Q: The target is a type II toxin-antitoxin system RelE/ParE family toxin from Alteromonadaceae.

Target sequence: MLPIHIQVKAKDDLKKILMHSVEEWGLERAERYYDDLTAGIASIADNPQIGFARDDIKAGYRQLAVEKHAVFYRVTKSKIHIIRILHERMLKSGHL

Starting nanobody, numbered sequentially: EVQLVESGGGLVQAGGSLRLSCVASGIDIERHFMAWYRQPPGNERDWVATIYRTKTYYADSVKGRFTVSRDNAKNTLYLQMNSLEPEDTATYYCWDNRNRIWGQGTLVTVSS

This is the structural model for those sequences.
């Protein structure tokens, strides 16, 4: 099992998602949504092949949909890098 | 206490179909990343399929042939296996990512 490295931009993505979710849904529902996202990241650690290939964006990139967000990651020989966590709506606008 | 119990394995001819069940207790499986893995004889456990809420995910080797589904009322996970091949012979396991719990497995043997 390869270790997970959450890149700075992905950490910022998570913080923004949590803050926005608290404002929109309140703390309890926001915490549940955050748990969904972290469970998705854990599932990537269990099986890096769970997402689908996004070599169209950049060679080696993969994407896993978790609720309304996409977790972008890539797998190296030594670790799994979580690159971004973007709302599905942003995927069509090229925010990568 | 969380328990996962698989059933539905057996001997089937190549080209045939089989449906596996995994009955869960102690958890709400809709809210968990639930998966099927398989362990061919003498080999490591391989990922087959995952379901989370309304989303499903499949290994390339089973896409188009296997379907994972869930019945929330029965708290039961299913794996529908069609167009079975001898290479699908394995013990199939249900997995709950959150609790990191395996079922005991159910053996599927596909004869040529």
């Amino acid at each position: 099992m390869l270790p997970i490295h959450i890149q700075v931009k992905a950490k910022d993505d998570l913080k923004k998602i949590l803050m926005h979710s608290v404002e929109e849904w309140g703390l309890e529902r926001a915490e549940r949504y955050y748990d969904d996202l972290t469970a998705g990241i854990a599932s990537i650690a269990d099986n890096p092949q769970i997402g689908f290939a996004r070599d169209d964006i950049k060679a080696g990139y993969r994407q896993l949909a978790v609720e309304k967000h996409a977790v972008f990651y890539r797998v190296t020989k030594s670790k799994i890098h979580i690159i971004r966590i973007l709302h599905e709506r942003m995927l069509k606008s090229g925010h990568l | 206490e969380v328990q996962l119990v698989e059933s539905g394995g057996g001997l089937v001819q190549a080209g045939g179909s089989l449906r596996l069940s995994c009955v869960a207790s102690g958890i709400d499986i809709e809210r968990h990343f639930m998966a099927w893995y398989r362990q061919p004889p003498g080999n490591e456990r391989d990922w087959v399929a995952t379901i989370y809420r309304t989303k499903t995910y499949y290994a390339d080797s089973v896409k188009g042939r296997f379907t994972v589904s869930r019945d929330n009322a029965k708290n039961t996970l299913y794996l529908q296996m069609n167009s079975l091949e001898p290479e699908d012979t394995a013990t199939y396991y249900c997995w709950d990512n959150r609790n990191r719990i395996w079922g005991q497995g159910t053996l599927v043997t596909v004869s040529s």

A: All structures and binding effects here are computed predictions that would take experiments to confirm.

Q: Round 1 mutates the binder's Phe33 to Leu in CDR1 and Asn97 to Lys in CDR3. What happens?

A: Predicted binding is greatly reduced. In the starting design, Phe33 lies against the target's helical Ala39, Gly40 and Ser43, while Asn97 touches Ser43 and hydrogen-bonds to target Asp46. The variant has no reliable placement, so blame cannot be divided.

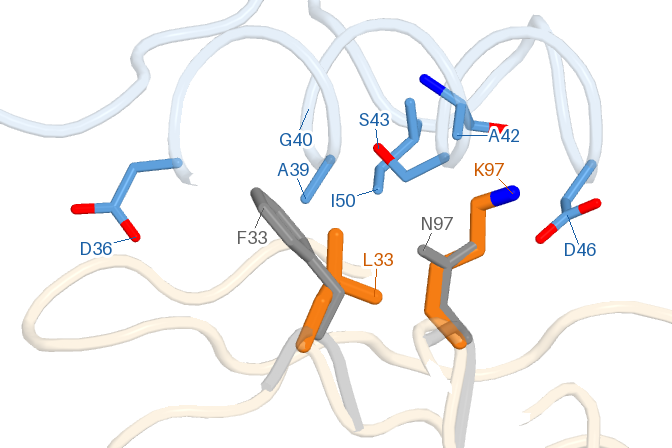
Phe33 to Leu and Asn97 to Lys are overlaid on the earlier pose near target Ala39, Ser43 and Asp46, with old side chains gray, new ones orange and target residues blue. Each close-up shows one of several predicted models, with close polar atoms joined by dashes; the text follows the consensus of the predictions, so the two can differ.

Q: What about Phe33 to Leu with Arg100 to Tyr, in CDR3?

A: Computed binding goes down sharply, leaving no trustworthy pose. The pair removes both the ring at 33 and Arg100's salt bridge to target Asp46, and either loss could matter.

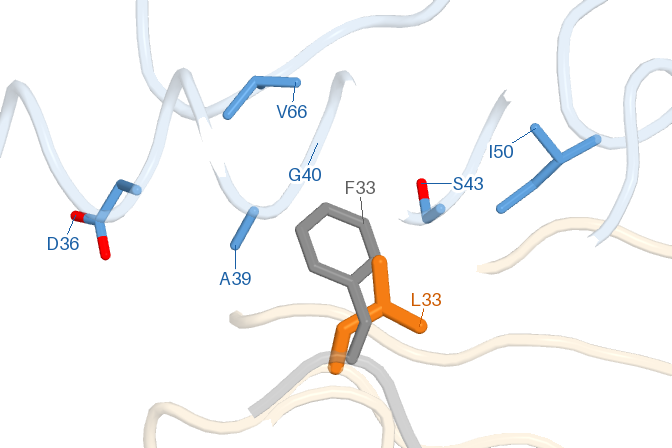
Phe33 to Leu is overlaid on the earlier pose beside target Ala39, Gly40 and Ser43.

Q: And Phe33 to Ser with Tyr52 to Asn, in CDR2?

A: This falls far behind in the prediction. Tyr52 normally touches target Glu67 and hydrogen-bonds to target Asp36. The new contacts are uncertain, but shrinking both aromatics plausibly removes too much packing surface.

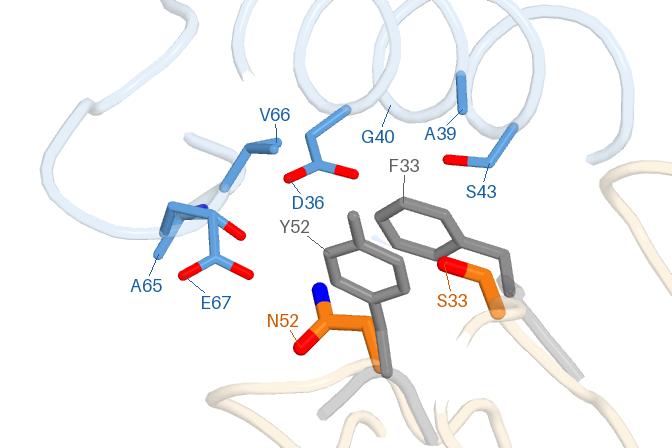
Phe33 to Ser and Tyr52 to Asn are overlaid on the earlier pose near target Asp36, Gly40 and Glu67.

Q: Round 4 mutates Asn97 to His. How does it fare?

A: The modelled interaction gets stronger, and this becomes the baseline. His97 keeps the hydrogen bond to target Asp46 and packs against Ala42 and Asp46 as well as Ser43. Its ring seems to add surface while preserving polar bonding. Binder Phe33 also reaches target Ile50.

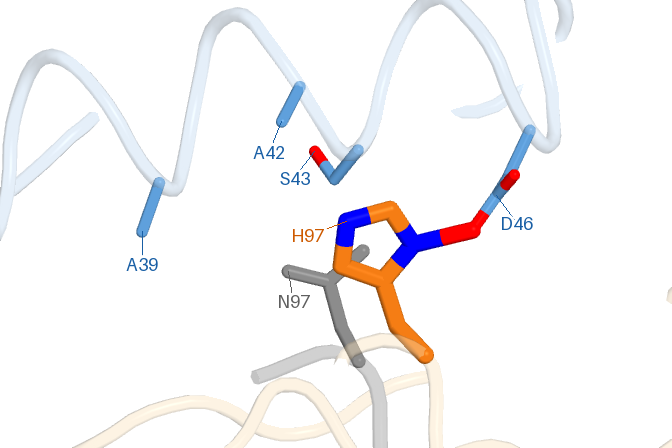
Asn97 to His is shown with target Ala42, Ser43 and Asp46.

Q: With His97 in place, what does Tyr57 to Ser do in CDR2?

A: It underperforms badly in silico. Tyr57 rests on target Ile50 and Leu64 and hydrogen-bonds to the backbone of Ala65. Serine may be too small for that hydrophobic patch, though there is no dependable pose to check.

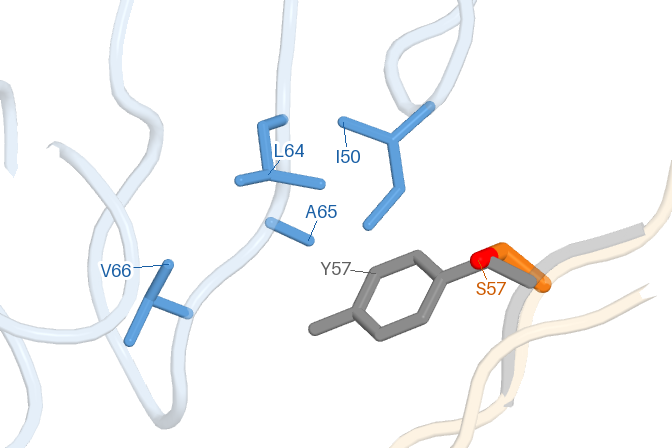
Tyr57 to Ser is overlaid on the earlier pose near target Ile50, Leu64 and Ala65.

Q: How about Phe33 to Tyr with Arg98 to His, in CDR3?

A: Predicted binding drops steeply, and the placement becomes uncertain. Arg98 has no consistent target partner to lose and tyrosine keeps the ring at 33, so the old contacts do not explain this.

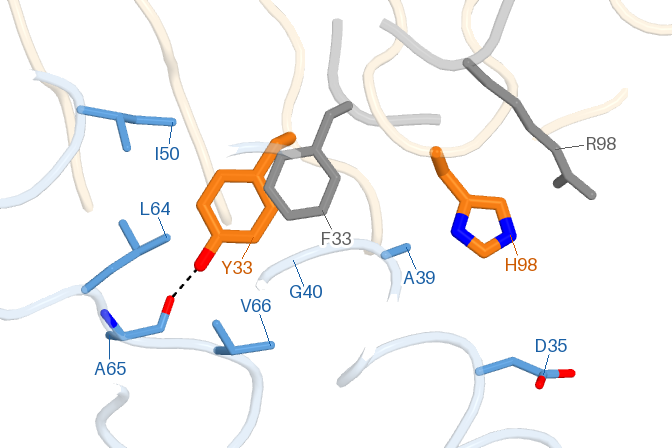
Phe33 to Tyr and Arg98 to His appear with target Asp35, Ala39, Gly40 and Val66.

Q: And Phe33 to Tyr alone?

A: Predicted binding is essentially unchanged, so the baseline keeps Phe33. Either ring covers target Ala39, Gly40, Ser43 and Ile50, and the hydroxyl gains no hydrogen bond to the target.

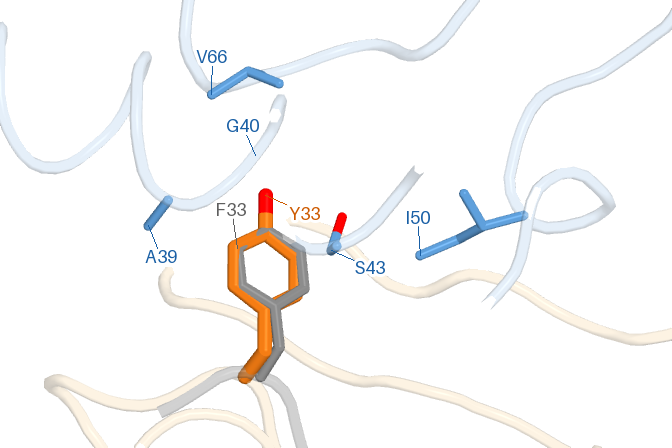
Phe33 to Tyr is shown beside target Ala39, Gly40, Ser43 and Ile50.

Q: Round 8 combines Phe33 to Tyr with Tyr57 to Ile. What follows?

A: The modelled interaction gets much weaker, with no convincing arrangement. Isoleucine lacks the hydroxyl and reach of Tyr57, which bonds to target Ala65, but this pair alone cannot show whether that is the cause.

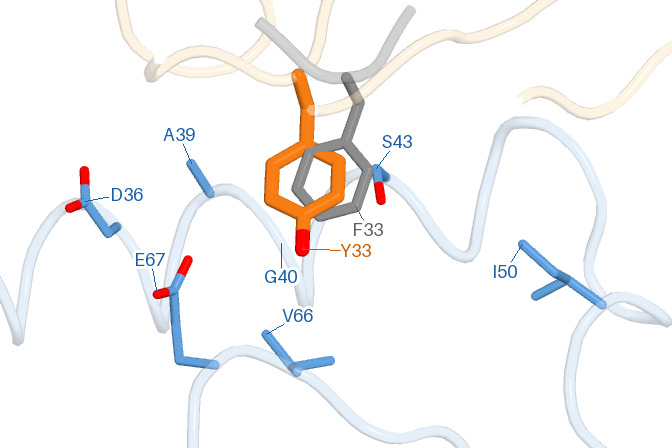
Phe33 to Tyr appears with target Ala39, Gly40, Ser43 and Glu67.

Q: What does Tyr57 to Ile do by itself?

A: It comes out about level in the prediction and is not kept. The binder shifts, with Ile57 meeting target Asn47, Gln49 and Ile50. Binder Arg31 gains a salt bridge to target Glu67, and Phe33 reaches target Leu64 and Val66. In exchange, binder Trp47 and Thr50 leave target Ile50, and Tyr52 loses its hydrogen bond to target Asp36. Gains and losses apparently cancel, so round 8 seems to reflect the combination.

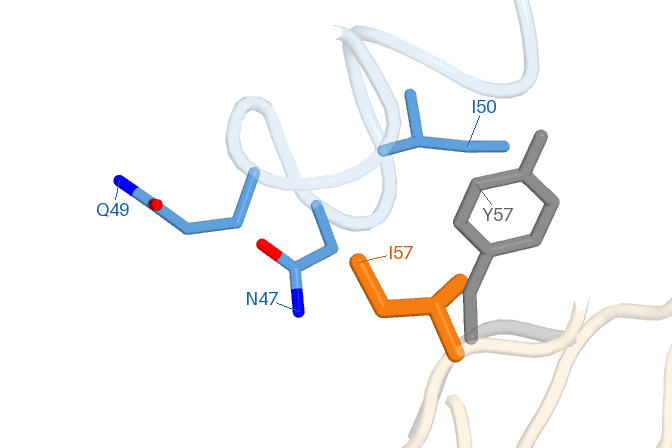
Tyr57 to Ile is shown near target Asn47, Gln49 and Ile50, with the old binder overlaid on the new pose.

Q: What comes of Tyr57 to Arg with Arg100 to Tyr?

A: Computed binding goes far down, and no clear pose emerges. Putting a charge by target Ile50 and Leu64 may be costly, as may losing the salt bridge to target Asp46.

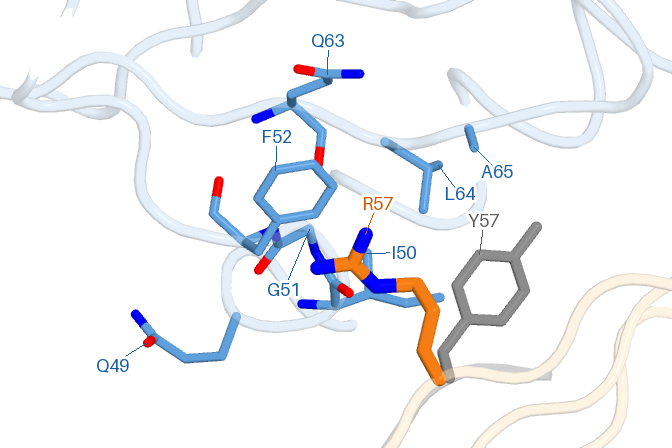
Tyr57 to Arg is overlaid on the earlier pose near target Ile50, Leu64 and Ala65.

Q: And Phe33 to Leu with Tyr57 to Phe?

A: The pair heavily underperforms in silico and cannot be placed reliably. Every Leu33 variant has fared this way, suggesting that the target helix around Gly40 prefers a flat ring. Each carries a second mutation, however, here the removal of Tyr57's hydroxyl.

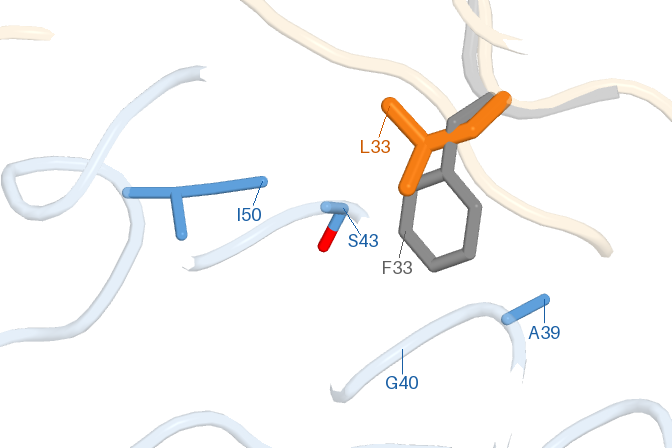
Phe33 to Leu is overlaid on the earlier pose by target Ala39, Gly40, Ser43 and Ile50.

Q: Round 12 brings Tyr57 to Asn and, in CDR3, Trp95 to Lys. What is the result?

A: Predicted binding is severely reduced, with the pose unresolved. Asparagine is probably a poor match for target Ile50 and Leu64. Trp95 only grazes target Asp46, but it might support the binder's own structure.

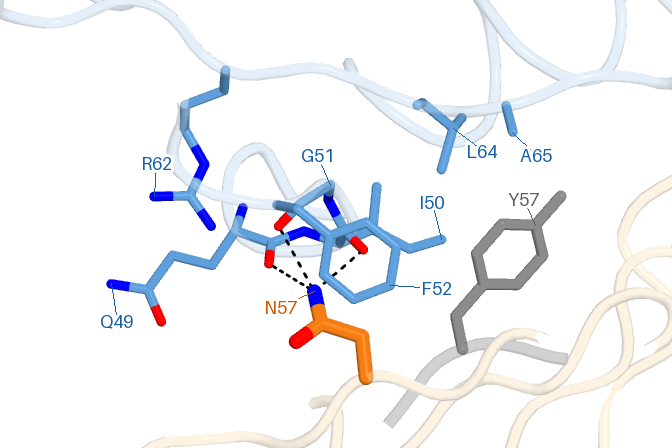
Tyr57 to Asn appears with target Ile50, Leu64 and Ala65.

Q: What about Tyr57 to Ile with Arg98 to His?

A: This comes out ahead in the prediction, and both join His97 in the baseline. The shift and contact exchanges of round 9 recur, with Ile57 on target Asn47, Gln49 and Ile50. Unlike Arg98, His98 engages the target helix, touching Asp36 and Ala39 and hydrogen-bonding to Asp36. Since Ile57 alone is neutral, His98 appears to supply the gain, although round 6 shows that it does not help in every setting.

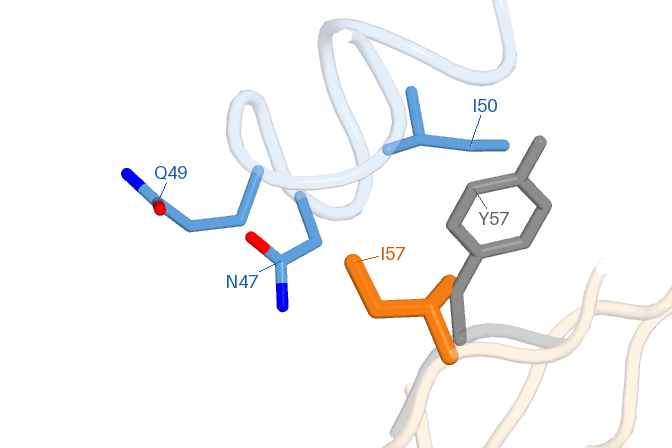
Tyr57 to Ile is shown beside target Asn47, Gln49 and Ile50, with the old binder overlaid on the new pose.

Q: From that baseline, how do Arg31 to His, in CDR1, and Ile57 to Leu fare?

A: The modelled interaction gets far weaker. Arg31 forms salt bridges with target Asp36 and Glu67, whereas His31 only brushes Asp36. Leu57 retains target Asn47 and Ile50 but loses Gln49. Lost charge pairing is a plausible cause, though neither mutation is isolated.

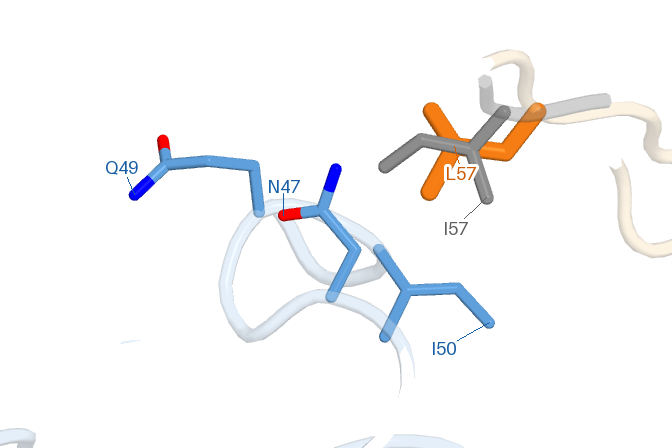
Ile57 to Leu is shown with target Asn47, Gln49 and Ile50.

Q: And Tyr52 to Phe with Ile57 to Val?

A: Computed binding goes down a long way, without a credible pose. Phenylalanine lacks the hydroxyl that probably makes Tyr52's bond to the target's Glu67 backbone, and valine offers less surface to target Asn47, Gln49 and Ile50. Either could contribute.

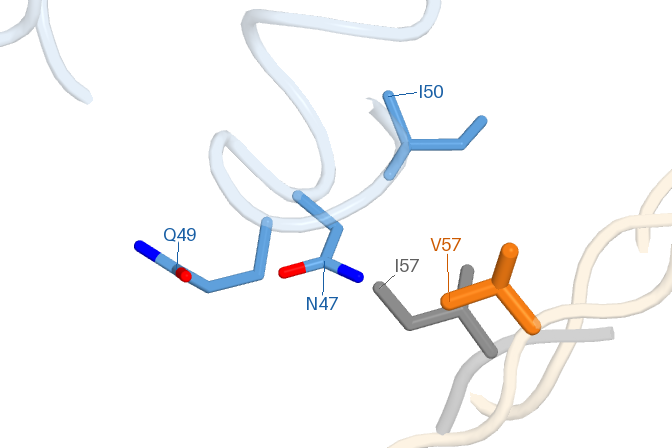
Ile57 to Val appears beside target Asn47, Gln49 and Ile50.

Q: Round 16 pairs Phe33 to Tyr with Arg53 to Asn, in CDR2. What happens?

A: It outperforms the baseline in silico, and both mutations are kept. Tyr33 stays on target Ala39, Gly40 and Ser43, gives up Ile50, Leu64 and Val66, and hydrogen-bonds to Glu67. Arg53's salt bridge to Glu67 disappears, and Asn53 finds no lasting partner.

Elsewhere, binder Tyr37 gains packing against target Met1 and Asp46, and binder Thr50 hydrogen-bonds to Asp46. Binder Arg31 loses its salt bridge to Glu67, while binder Tyr52 and Lys55 lose their bonds to the target backbone at Glu67 and Ile50. Removing Arg53 may free Glu67 for Tyr33, but neither mutation is tested alone on this baseline.

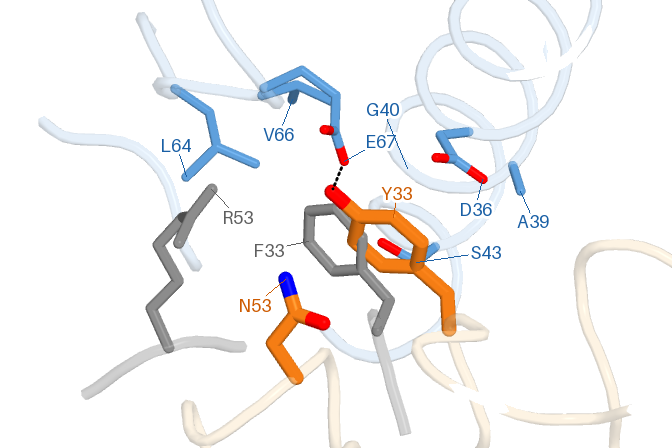
Phe33 to Tyr and Arg53 to Asn are shown with target Ala39, Gly40, Ser43 and Glu67.

Q: Which design is best overall?

A: The round 16 design, which is far ahead of the start in the prediction and has a confidently modelled interface. It carries Phe33 to Tyr, Arg53 to Asn, Tyr57 to Ile, Asn97 to His and Arg98 to His.

Its sequence: EVQLVESGGGLVQAGGSLRLSCVASGIDIERHYMAWYRQPPGNERDWVATIYNTKTIYADSVKGRFTVSRDNAKNTLYLQMNSLEPEDTATYYCWDHHNRIWGQGTLVTVSS

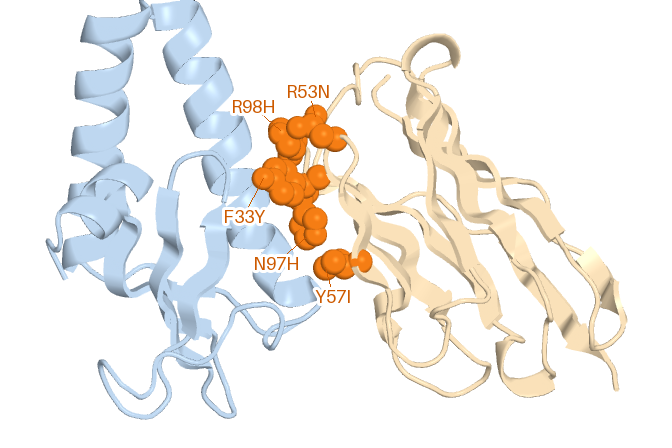
The whole final complex shows the target in pale blue and the binder in pale orange, with side chains that differ from the start as orange spheres.

Q: What does this target want from a binder?

A: The predictions favor an aromatic ring at binder position 33, over the target's small Ala39, Gly40 and Ser43. They also favor side chains that both pack and hydrogen-bond at the target's acidic residues: His97 and framework Tyr37 at Asp46, His98 at Asp36, and Tyr33 and Tyr52 at Glu67. Position 57 appears to need hydrophobic bulk against target Ile50, supplied by tyrosine or isoleucine depending on the pose.

They disfavor serine at 57 and, on evidence from paired mutations only, losing the ring at 33 or replacing Tyr52. Combinations need their own evaluation, since mutations that are neutral separately can sharply reduce predicted binding together.